The target is a Thoeris anti-defense 2-like domain-containing protein, possibly represented here by just one domain. Its binding site spans helices, strands and loops, and mixes nonpolar side chains with charged ones.

Target sequence: MNIQEATKLAVEKGLCITRTGDELYKFMRIKPTDTPDCCIVFPSPEYERIAGKKISPGKRWNPKAEDLLADDWIVIGLET

The binder is a nanobody (VHH) with the starting sequence: QVQLQESGGGLVQAGGSLRLSCAASGSLSDIDILGWYRQAPGKQREFVAISIYTREMYAGSVKGRFTISRDNAKNTVYLQMNSLEPEDTAVYYCNVFQNFQRYWGQGTQVTVSA

This is the structural model for those sequences.
């Protein structure tokens, strides 16, 4: 789905989004919010497992145009 | 901010080898995830290799032929490419992921002739 569709569903269900067409996105989960923190980037469980430690989330995710235009967005935690 | 500059590309015959380098302007010791991607003309950019801590992940098409490595003392990421095929022809980009920010290099051309 596109980012707009994924974001609508994620906000509705309190979930995160990620991309499937880029291996880096296995390590990040993006929570869209309407707060001053904007979209918050969390480490995935796999990232923390490999790191062997907790990793602090990043506030105010800065997408590039390619991320905004991507059609490989999914909502994490939905059964398909 | 991390700035990246790739080098080591060029023209090589099929079956040959190249070693790509990616010099970083910041310390690599603070960078959790390093990667190489490539883009052939008219194709989407594709994943080649990622190094995350002690794990390495490779695209199926390059597994066993390519090796990613890093030298934190030299602030350099490497991609050793062996048994090159014409299908490996592309612009190769290094990529780092630090503090949830992705940084790209400018790319280096690799051309593998038959």
């Amino acid at each position: 789905m596109n980012i707009q569709e994924a974001t609508k569903l994620a906000v509705e269900k309190g979930l995160c989004i990620t991309r499937t067409g880029d291996e880096l996105y296995k390590f990040m989960r993006i929570k869209p919010t309407d707060t001053p923190d904007c979209c918050i980037v969390f480490p995935s469980p796999e990232y923390e497992r490999i790191a062997g430690k907790k990793i602090s989330p990043g506030k105010r995710w800065n997408p590039k145009a390619e991320d905004l235009l991507a059609d490989d967005w999914i909502v994490i935690g939905l059964e398909t | 901010q991390v700035q990246l500059q790739e080098s080591g590309g060029g023209l090589v015959q099929a079956g040959g080898s190249l070693r790509l380098s990616c010099a970083a302007s910041g310390s690599l010791s603070d960078i959790d995830i390093l990667g190489w991607y490539r883009q052939a003309p008219g194709k989407q950019r594709e994943f080649v290799a990622i190094s995350i801590y002690t794990r390495e992940m490779y695209a199926g098409s390059v597994k066993g032929r390519f090796t990613i490595s890093r030298d934190n003392a030299k602030n350099t990421v490497y991609l050793q490419m062996n048994s090159l095929e014409p299908e490996d022809t592309a612009v190769y980009y290094c990529n780092v992921f630090q503090n949830f920010q992705r940084y790209w290099g400018q790319g280096t051309q690799v051309t593998v002739s038959a």

Residues are numbered sequentially along each chain, not by an antibody scheme. Nothing is measured in the lab: structures and outcomes alike come from a prediction model. Each variant is built on and compared with the baseline, the best design so far.

Per the model, Ile52Pro with Tyr53Arg probably lowers affinity for the target. In the baseline, CDR2 residue Ile52 rests against target Phe27, Tyr47 and Ile50, and its neighbour Tyr53 against target Tyr47, Ile50 and Ala51. The variant cannot be placed reliably, so disruption of this hydrophobic packing is only an inference.

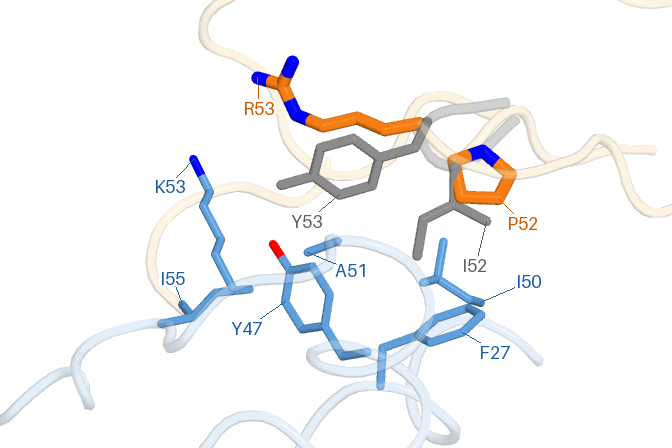
Tyr53Arg and Ile52Pro, laid onto the baseline pose near target Phe27, Tyr47, Ile50 and Ala51, with old side chains gray, new ones orange and target residues blue. These views use one predicted model apiece and draw its polar contacts as dashes; the discussion ignores those that don't recur across predictions.

With Ile52Val, the binder is predicted to bind the target much as before. Valine is one carbon smaller but still branched and nonpolar, and it reaches the same target residues, Phe27, Tyr47 and Ile50. The baseline keeps isoleucine.

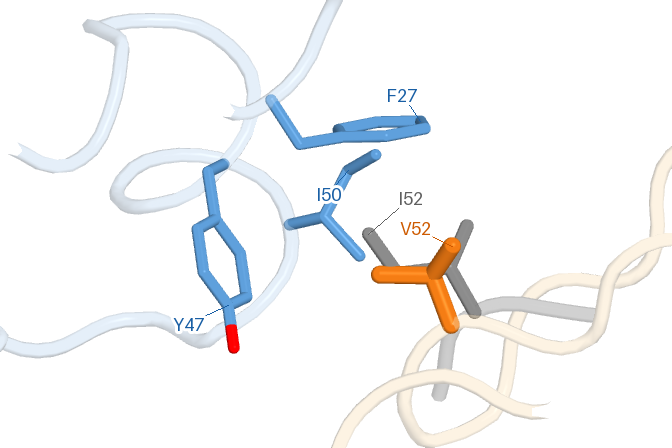
Ile52Val beside target Phe27, Tyr47 and Ile50.

What Ile52Thr with Phe97Tyr does to predicted binding is reduce it sharply. Both swaps bring a hydroxyl to a nonpolar contact, one in CDR2 and one where CDR3 residue Phe97 meets target Leu24 and Met28. Burying hydroxyls may be costly, but there is no dependable structure to show this.

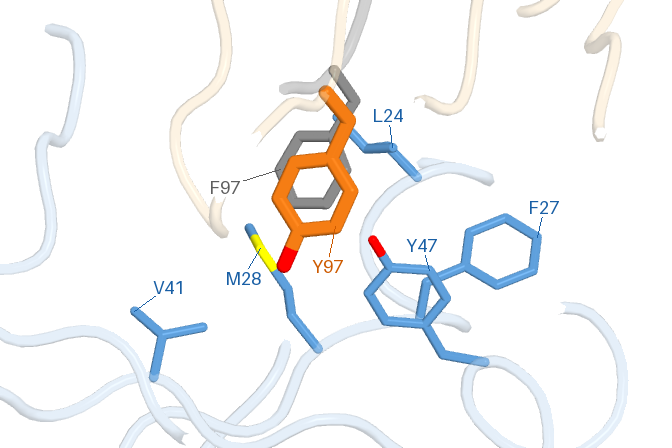
Phe97Tyr near target Leu24, Phe27 and Met28.

Per the model, combining Ile33Pro, Ile52Phe and Met57Glu probably weakens affinity. Baseline Ile33, in CDR1, contacts target Leu24, Phe27 and Tyr47, sharing a patch with binder Ile52, while CDR2 Met57 only grazes target Glu23, Lys26 and Phe27. The variant's placement is uncertain, and no single swap can be blamed.

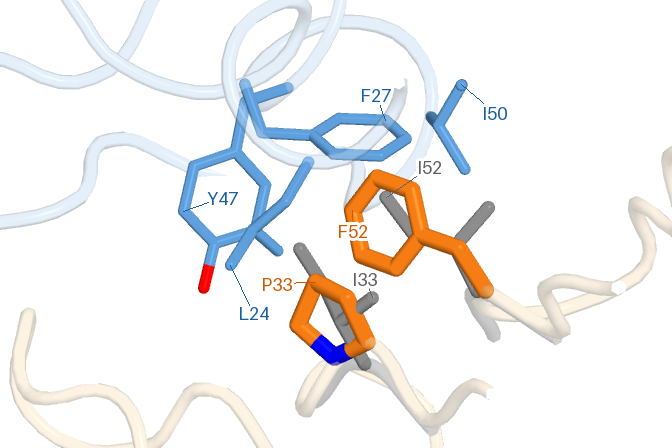
Ile52Phe and Ile33Pro near target Leu24, Phe27, Tyr47 and Ile50.

With Ile52Trp and Arg102Tyr, the binder is expected to bind less avidly. Baseline Arg102, in CDR3, forms salt bridges with target Asp22 and Glu66, which tyrosine cannot do, and tryptophan adds considerable bulk to CDR2. Either could matter, but the model settles on no clear binding mode.

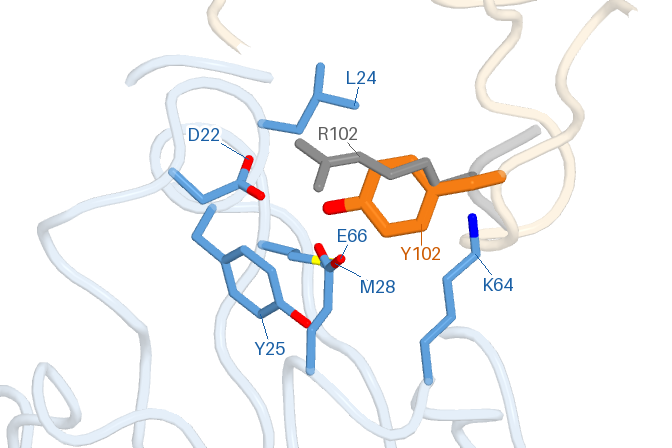
Arg102Tyr near target Asp22, Leu24 and Glu66.

The predicted effect of Ile52Glu, Gln101Leu and Arg102Met together is to reduce binding. The swaps put a charge at a hydrophobic CDR2 contact, remove the CDR3 amide next to target Asn62, and eliminate the arginine's positive charge. Without a trustworthy placement, these remain possible causes. The starting design is still the baseline.

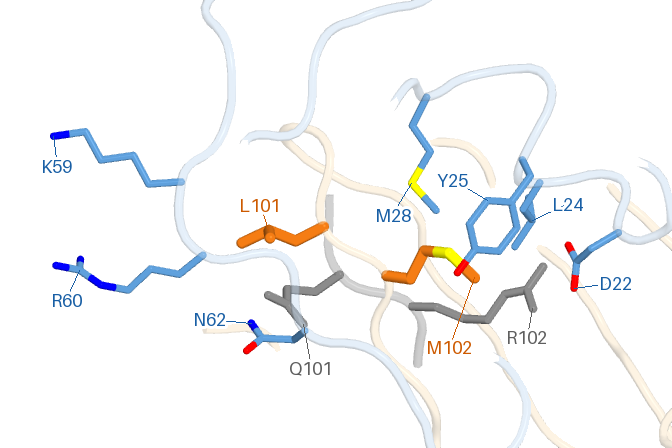
Arg102Met and Gln101Leu near target Asp22, Leu24 and Asn62.

Per the model, Asn95Leu with Phe97Leu probably boosts affinity greatly. In CDR3, Leu95 sits against target Leu24, which asparagine hardly reaches, and the binder's smaller Leu97 retains contact with target Leu24 and Met28. Nearby, binder Ile50 gains target Leu24 as binder Ile33 loses it, and binder Phe100 gains target Met28. Binder Arg102 trades target Asp22 and Glu66 for Asp67. The interface may settle into a better fit, although the swaps' contributions are not separated. Both enter the baseline.

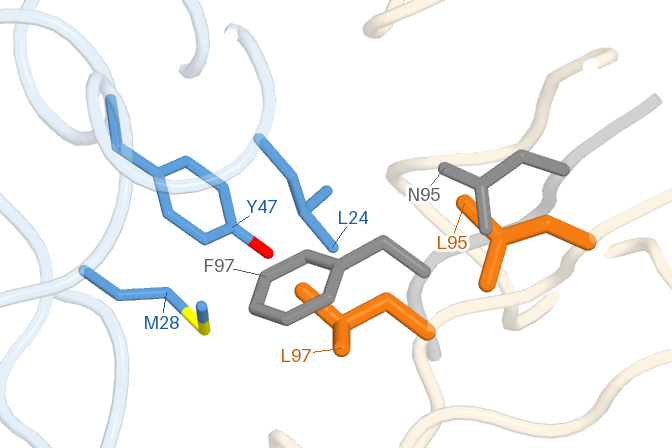
Phe97Leu and Asn95Leu near target Leu24, Met28 and Tyr47.

With Arg102Asn, the modelled binder may well bind less avidly. The short, neutral asparagine loses the salt bridge to target Asp67 and scarcely reaches target Leu24. Binder Leu97 also leaves that leucine, and framework Arg45 comes near the like-charged target Lys64. This suggests that position 102 benefits from length and positive charge, and arginine stays.

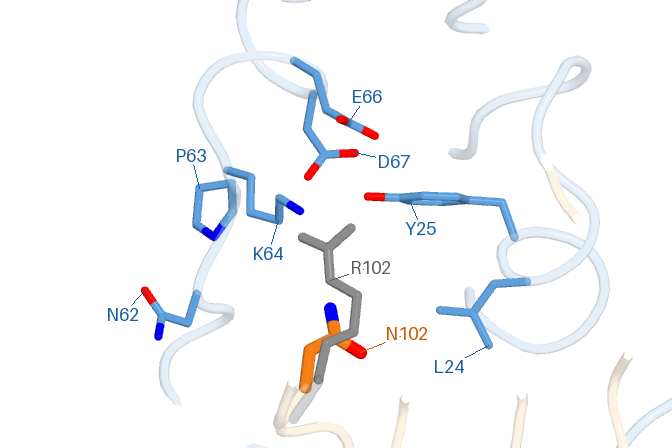
Arg102Asn near target Leu24, Lys64, Glu66 and Asp67.

What Arg55His does to predicted binding is essentially nothing. Both side chains lean on target Ile50 from CDR2, so this contact seems not to require arginine. The baseline is unchanged.

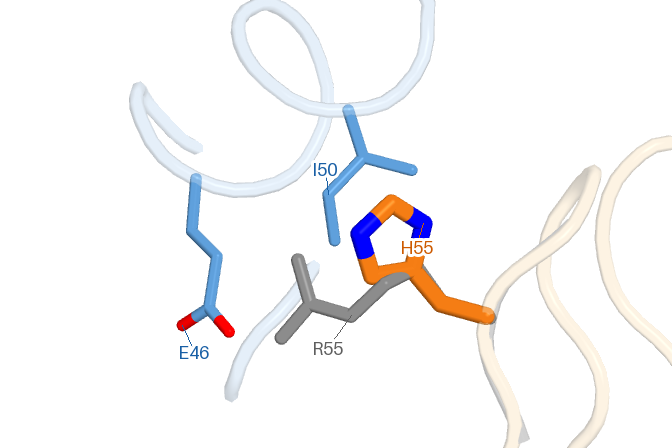
Arg55His beside target Glu46 and Ile50.

Per the model, the set Ile52Phe, Arg55Ile and Leu95Asn probably lowers affinity. The two CDR2 positions keep their target partners, while the restored Asn95 largely withdraws from target Leu24. Binder Phe100 loses target Met28, and binder Arg102 loses its bridge to target Asp67. New contacts, including a hydrogen bond from binder Gln101 to the backbone of target Lys59, apparently do not compensate. The responsible swap is unresolved, and none is kept.

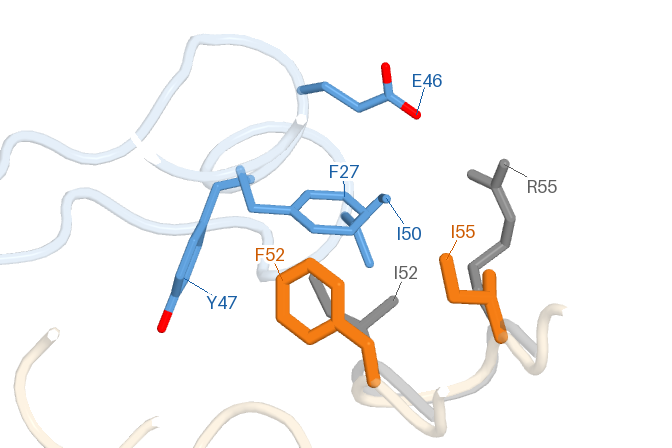
Ile52Phe and Arg55Ile near target Phe27, Glu46, Tyr47 and Ile50.

With Ile50Arg, Ile52Met and Phe100Trp, the binder is predicted to bind less avidly. In CDR2, Arg50 exchanges packing against target Glu23 and Leu24 for a salt bridge to Glu23 and contact with Phe27, while binder Met52 keeps isoleucine's partners. In CDR3, Trp100 adds a hydrogen bond to the backbone of target Ser56. Losses elsewhere, such as the hydrogen bond from framework Tyr37 to target Asp22, may outweigh these gains. The variant is dropped.

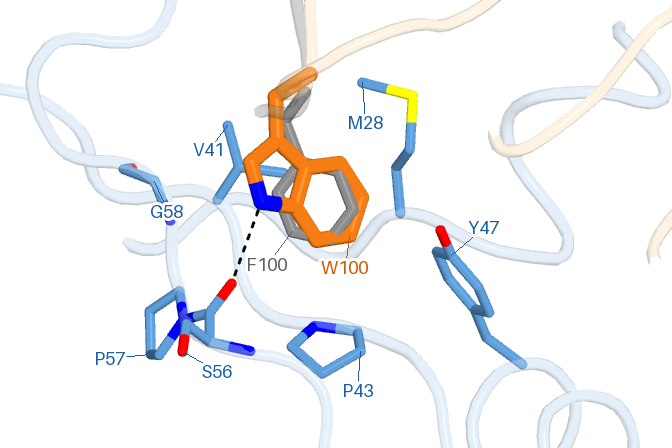
Phe100Trp among target Met28, Val41, Pro43, Tyr47 and Ser56.

What Met57Glu with Phe100Trp does to computed binding is reduce it. Tryptophan again bonds to the backbone of target Ser56. Binder Met57, however, lies against target Glu23 and Phe27, and its replacement puts a negative charge near target Glu23 and Glu46. Repulsion is a plausible cause, though it is not tested alone. Neither swap is retained.

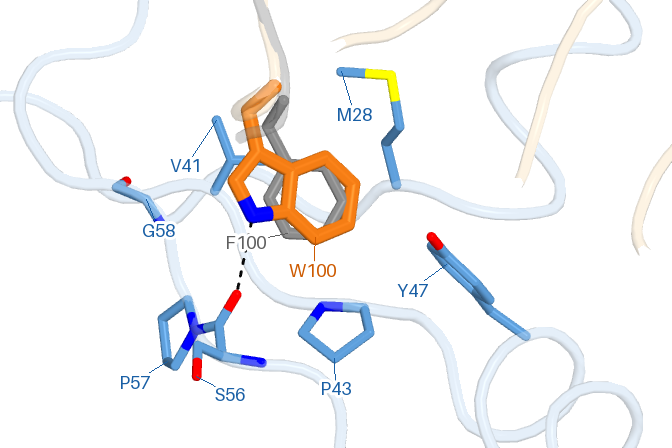
Phe100Trp near target Met28, Val41, Ser56, Pro57 and Gly58.

Per the model, Arg102Tyr alone probably lowers affinity by a large margin. Tyrosine touches target Leu24 and Lys64 but offers target Asp67 only a hydrogen bond in place of a salt bridge. Binder Gln101 also loses its bond to the backbone of target Arg60. Together with the asparagine result, this suggests that neutral contacts cannot replace the charge, and the baseline keeps arginine.

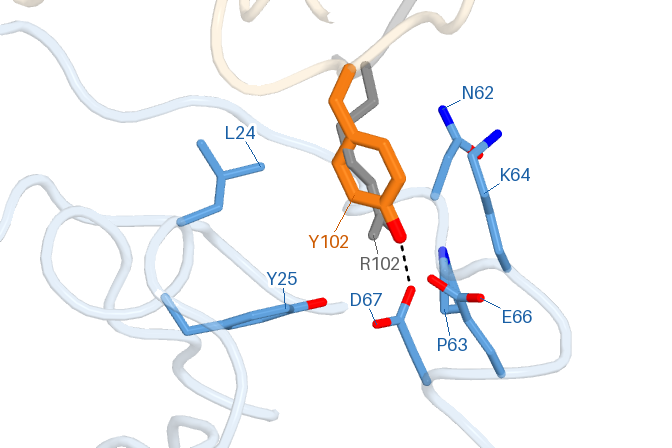
Arg102Tyr near target Leu24, Lys64, Glu66 and Asp67.

With Ile31Asp, Phe100Trp and Gln101Glu, the modelled binder may well bind more avidly. CDR1 position 31, previously without a stable partner, forms a salt bridge with target Lys53. Binder Trp100 fills the pocket of target Met28, Val41, Phe42, Pro43 and Tyr47 and bonds to the Ser56 backbone. Binder Glu101 hydrogen-bonds to target Asn62, replacing glutamine's bond to the target Arg60 backbone. Because tryptophan also appears in variants that fare worse, its companion swaps probably matter. All three enter the baseline.

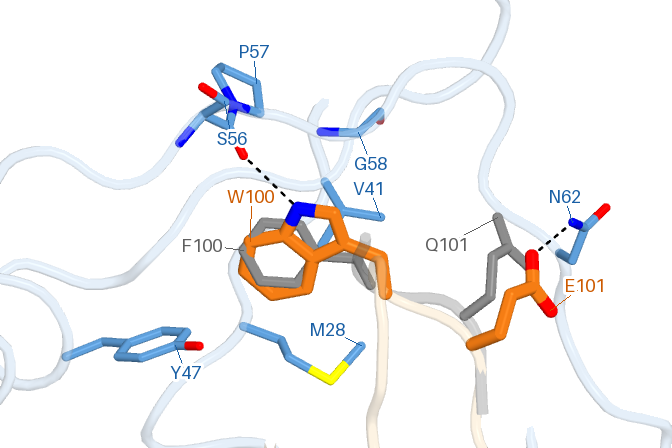
Phe100Trp and Gln101Glu near target Met28, Val41, Tyr47, Ser56 and Asn62.

The predicted effect of Ile52Phe, Arg55Leu and Trp100Phe is to weaken binding. Binder Phe52 keeps the same partners, and binder Leu55 gains target Phe27 but gives up the salt bridge that arginine makes with target Glu46 in this baseline. Binder Phe100 lacks the ring NH to bond with target Ser56. The lost polar contacts or the added bulk at position 52 could be responsible. The baseline stands.

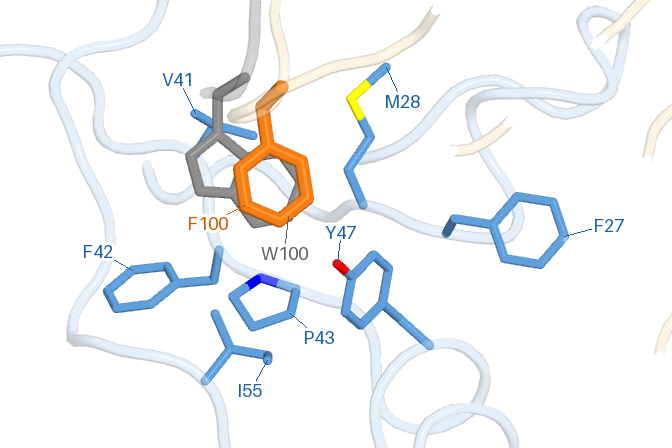
Trp100Phe among target Met28, Val41, Phe42, Pro43 and Tyr47.

Per the model, Leu95Gln probably boosts affinity. Glutamine only brushes target Leu24, where leucine makes firmer contact, so the local packing does not explain the gain. The effect may be indirect: binder Arg102 shifts from target Lys64 and Asp67 to a salt bridge with Asp22, and framework Trp104 gains a hydrogen bond to target Glu66. The swap is kept.

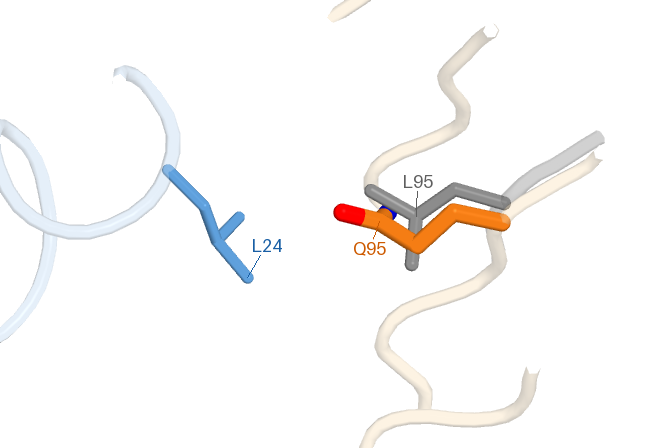
Leu95Gln beside target Leu24.

The best design overall carries Ile31Asp, Asn95Gln, Phe97Leu, Phe100Trp and Gln101Glu. Its interface is modelled with confidence, and it is predicted to bind far better than the starting design.

Final sequence: QVQLQESGGGLVQAGGSLRLSCAASGSLSDDDILGWYRQAPGKQREFVAISIYTREMYAGSVKGRFTISRDNAKNTVYLQMNSLEPEDTAVYYCQVLQNWERYWGQGTQVTVSA

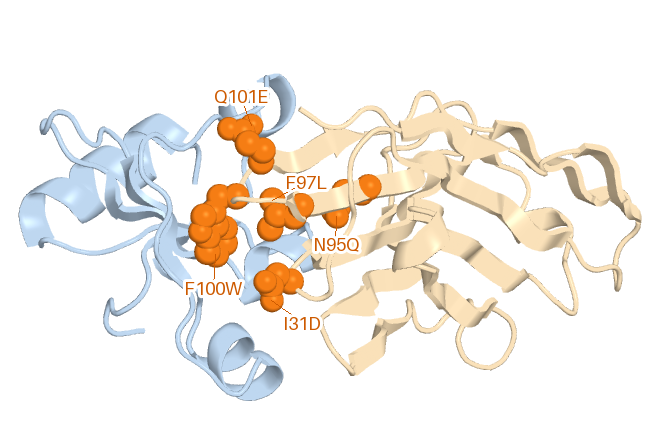
The whole final complex, with the target pale blue, the binder pale orange and side chains that differ from the start as orange spheres.

The predictions favor a binder with a hydrophobic centre and complementary charges around it. Moderately sized aliphatic residues at binder positions 33, 50, 52 and 97, aided by binder Tyr53 and Met57, cover target Leu24, Phe27, Met28, Tyr47 and Ile50. Valine serves about as well as isoleucine at 52, and glutamine is preferred to leucine at 95. An aromatic residue at 100 occupies the pocket around target Val41 and Pro43, where tryptophan adds a backbone hydrogen bond, though its benefit is never isolated.

The clearest predicted requirement is arginine at binder position 102, facing the acidic target residues Asp22, Glu66 and Asp67. Acidic residues at binder positions 31 and 101, opposite target Lys53 and Asn62, are favored in combination with tryptophan at 100, while position 55 accepts arginine or histidine. The predictions argue against neutral replacements at 102. On the weaker evidence of combined swaps, they also disfavor a negative charge at 57, arginine at 50, tyrosine at 97, and proline, polar or bulkier residues at 52.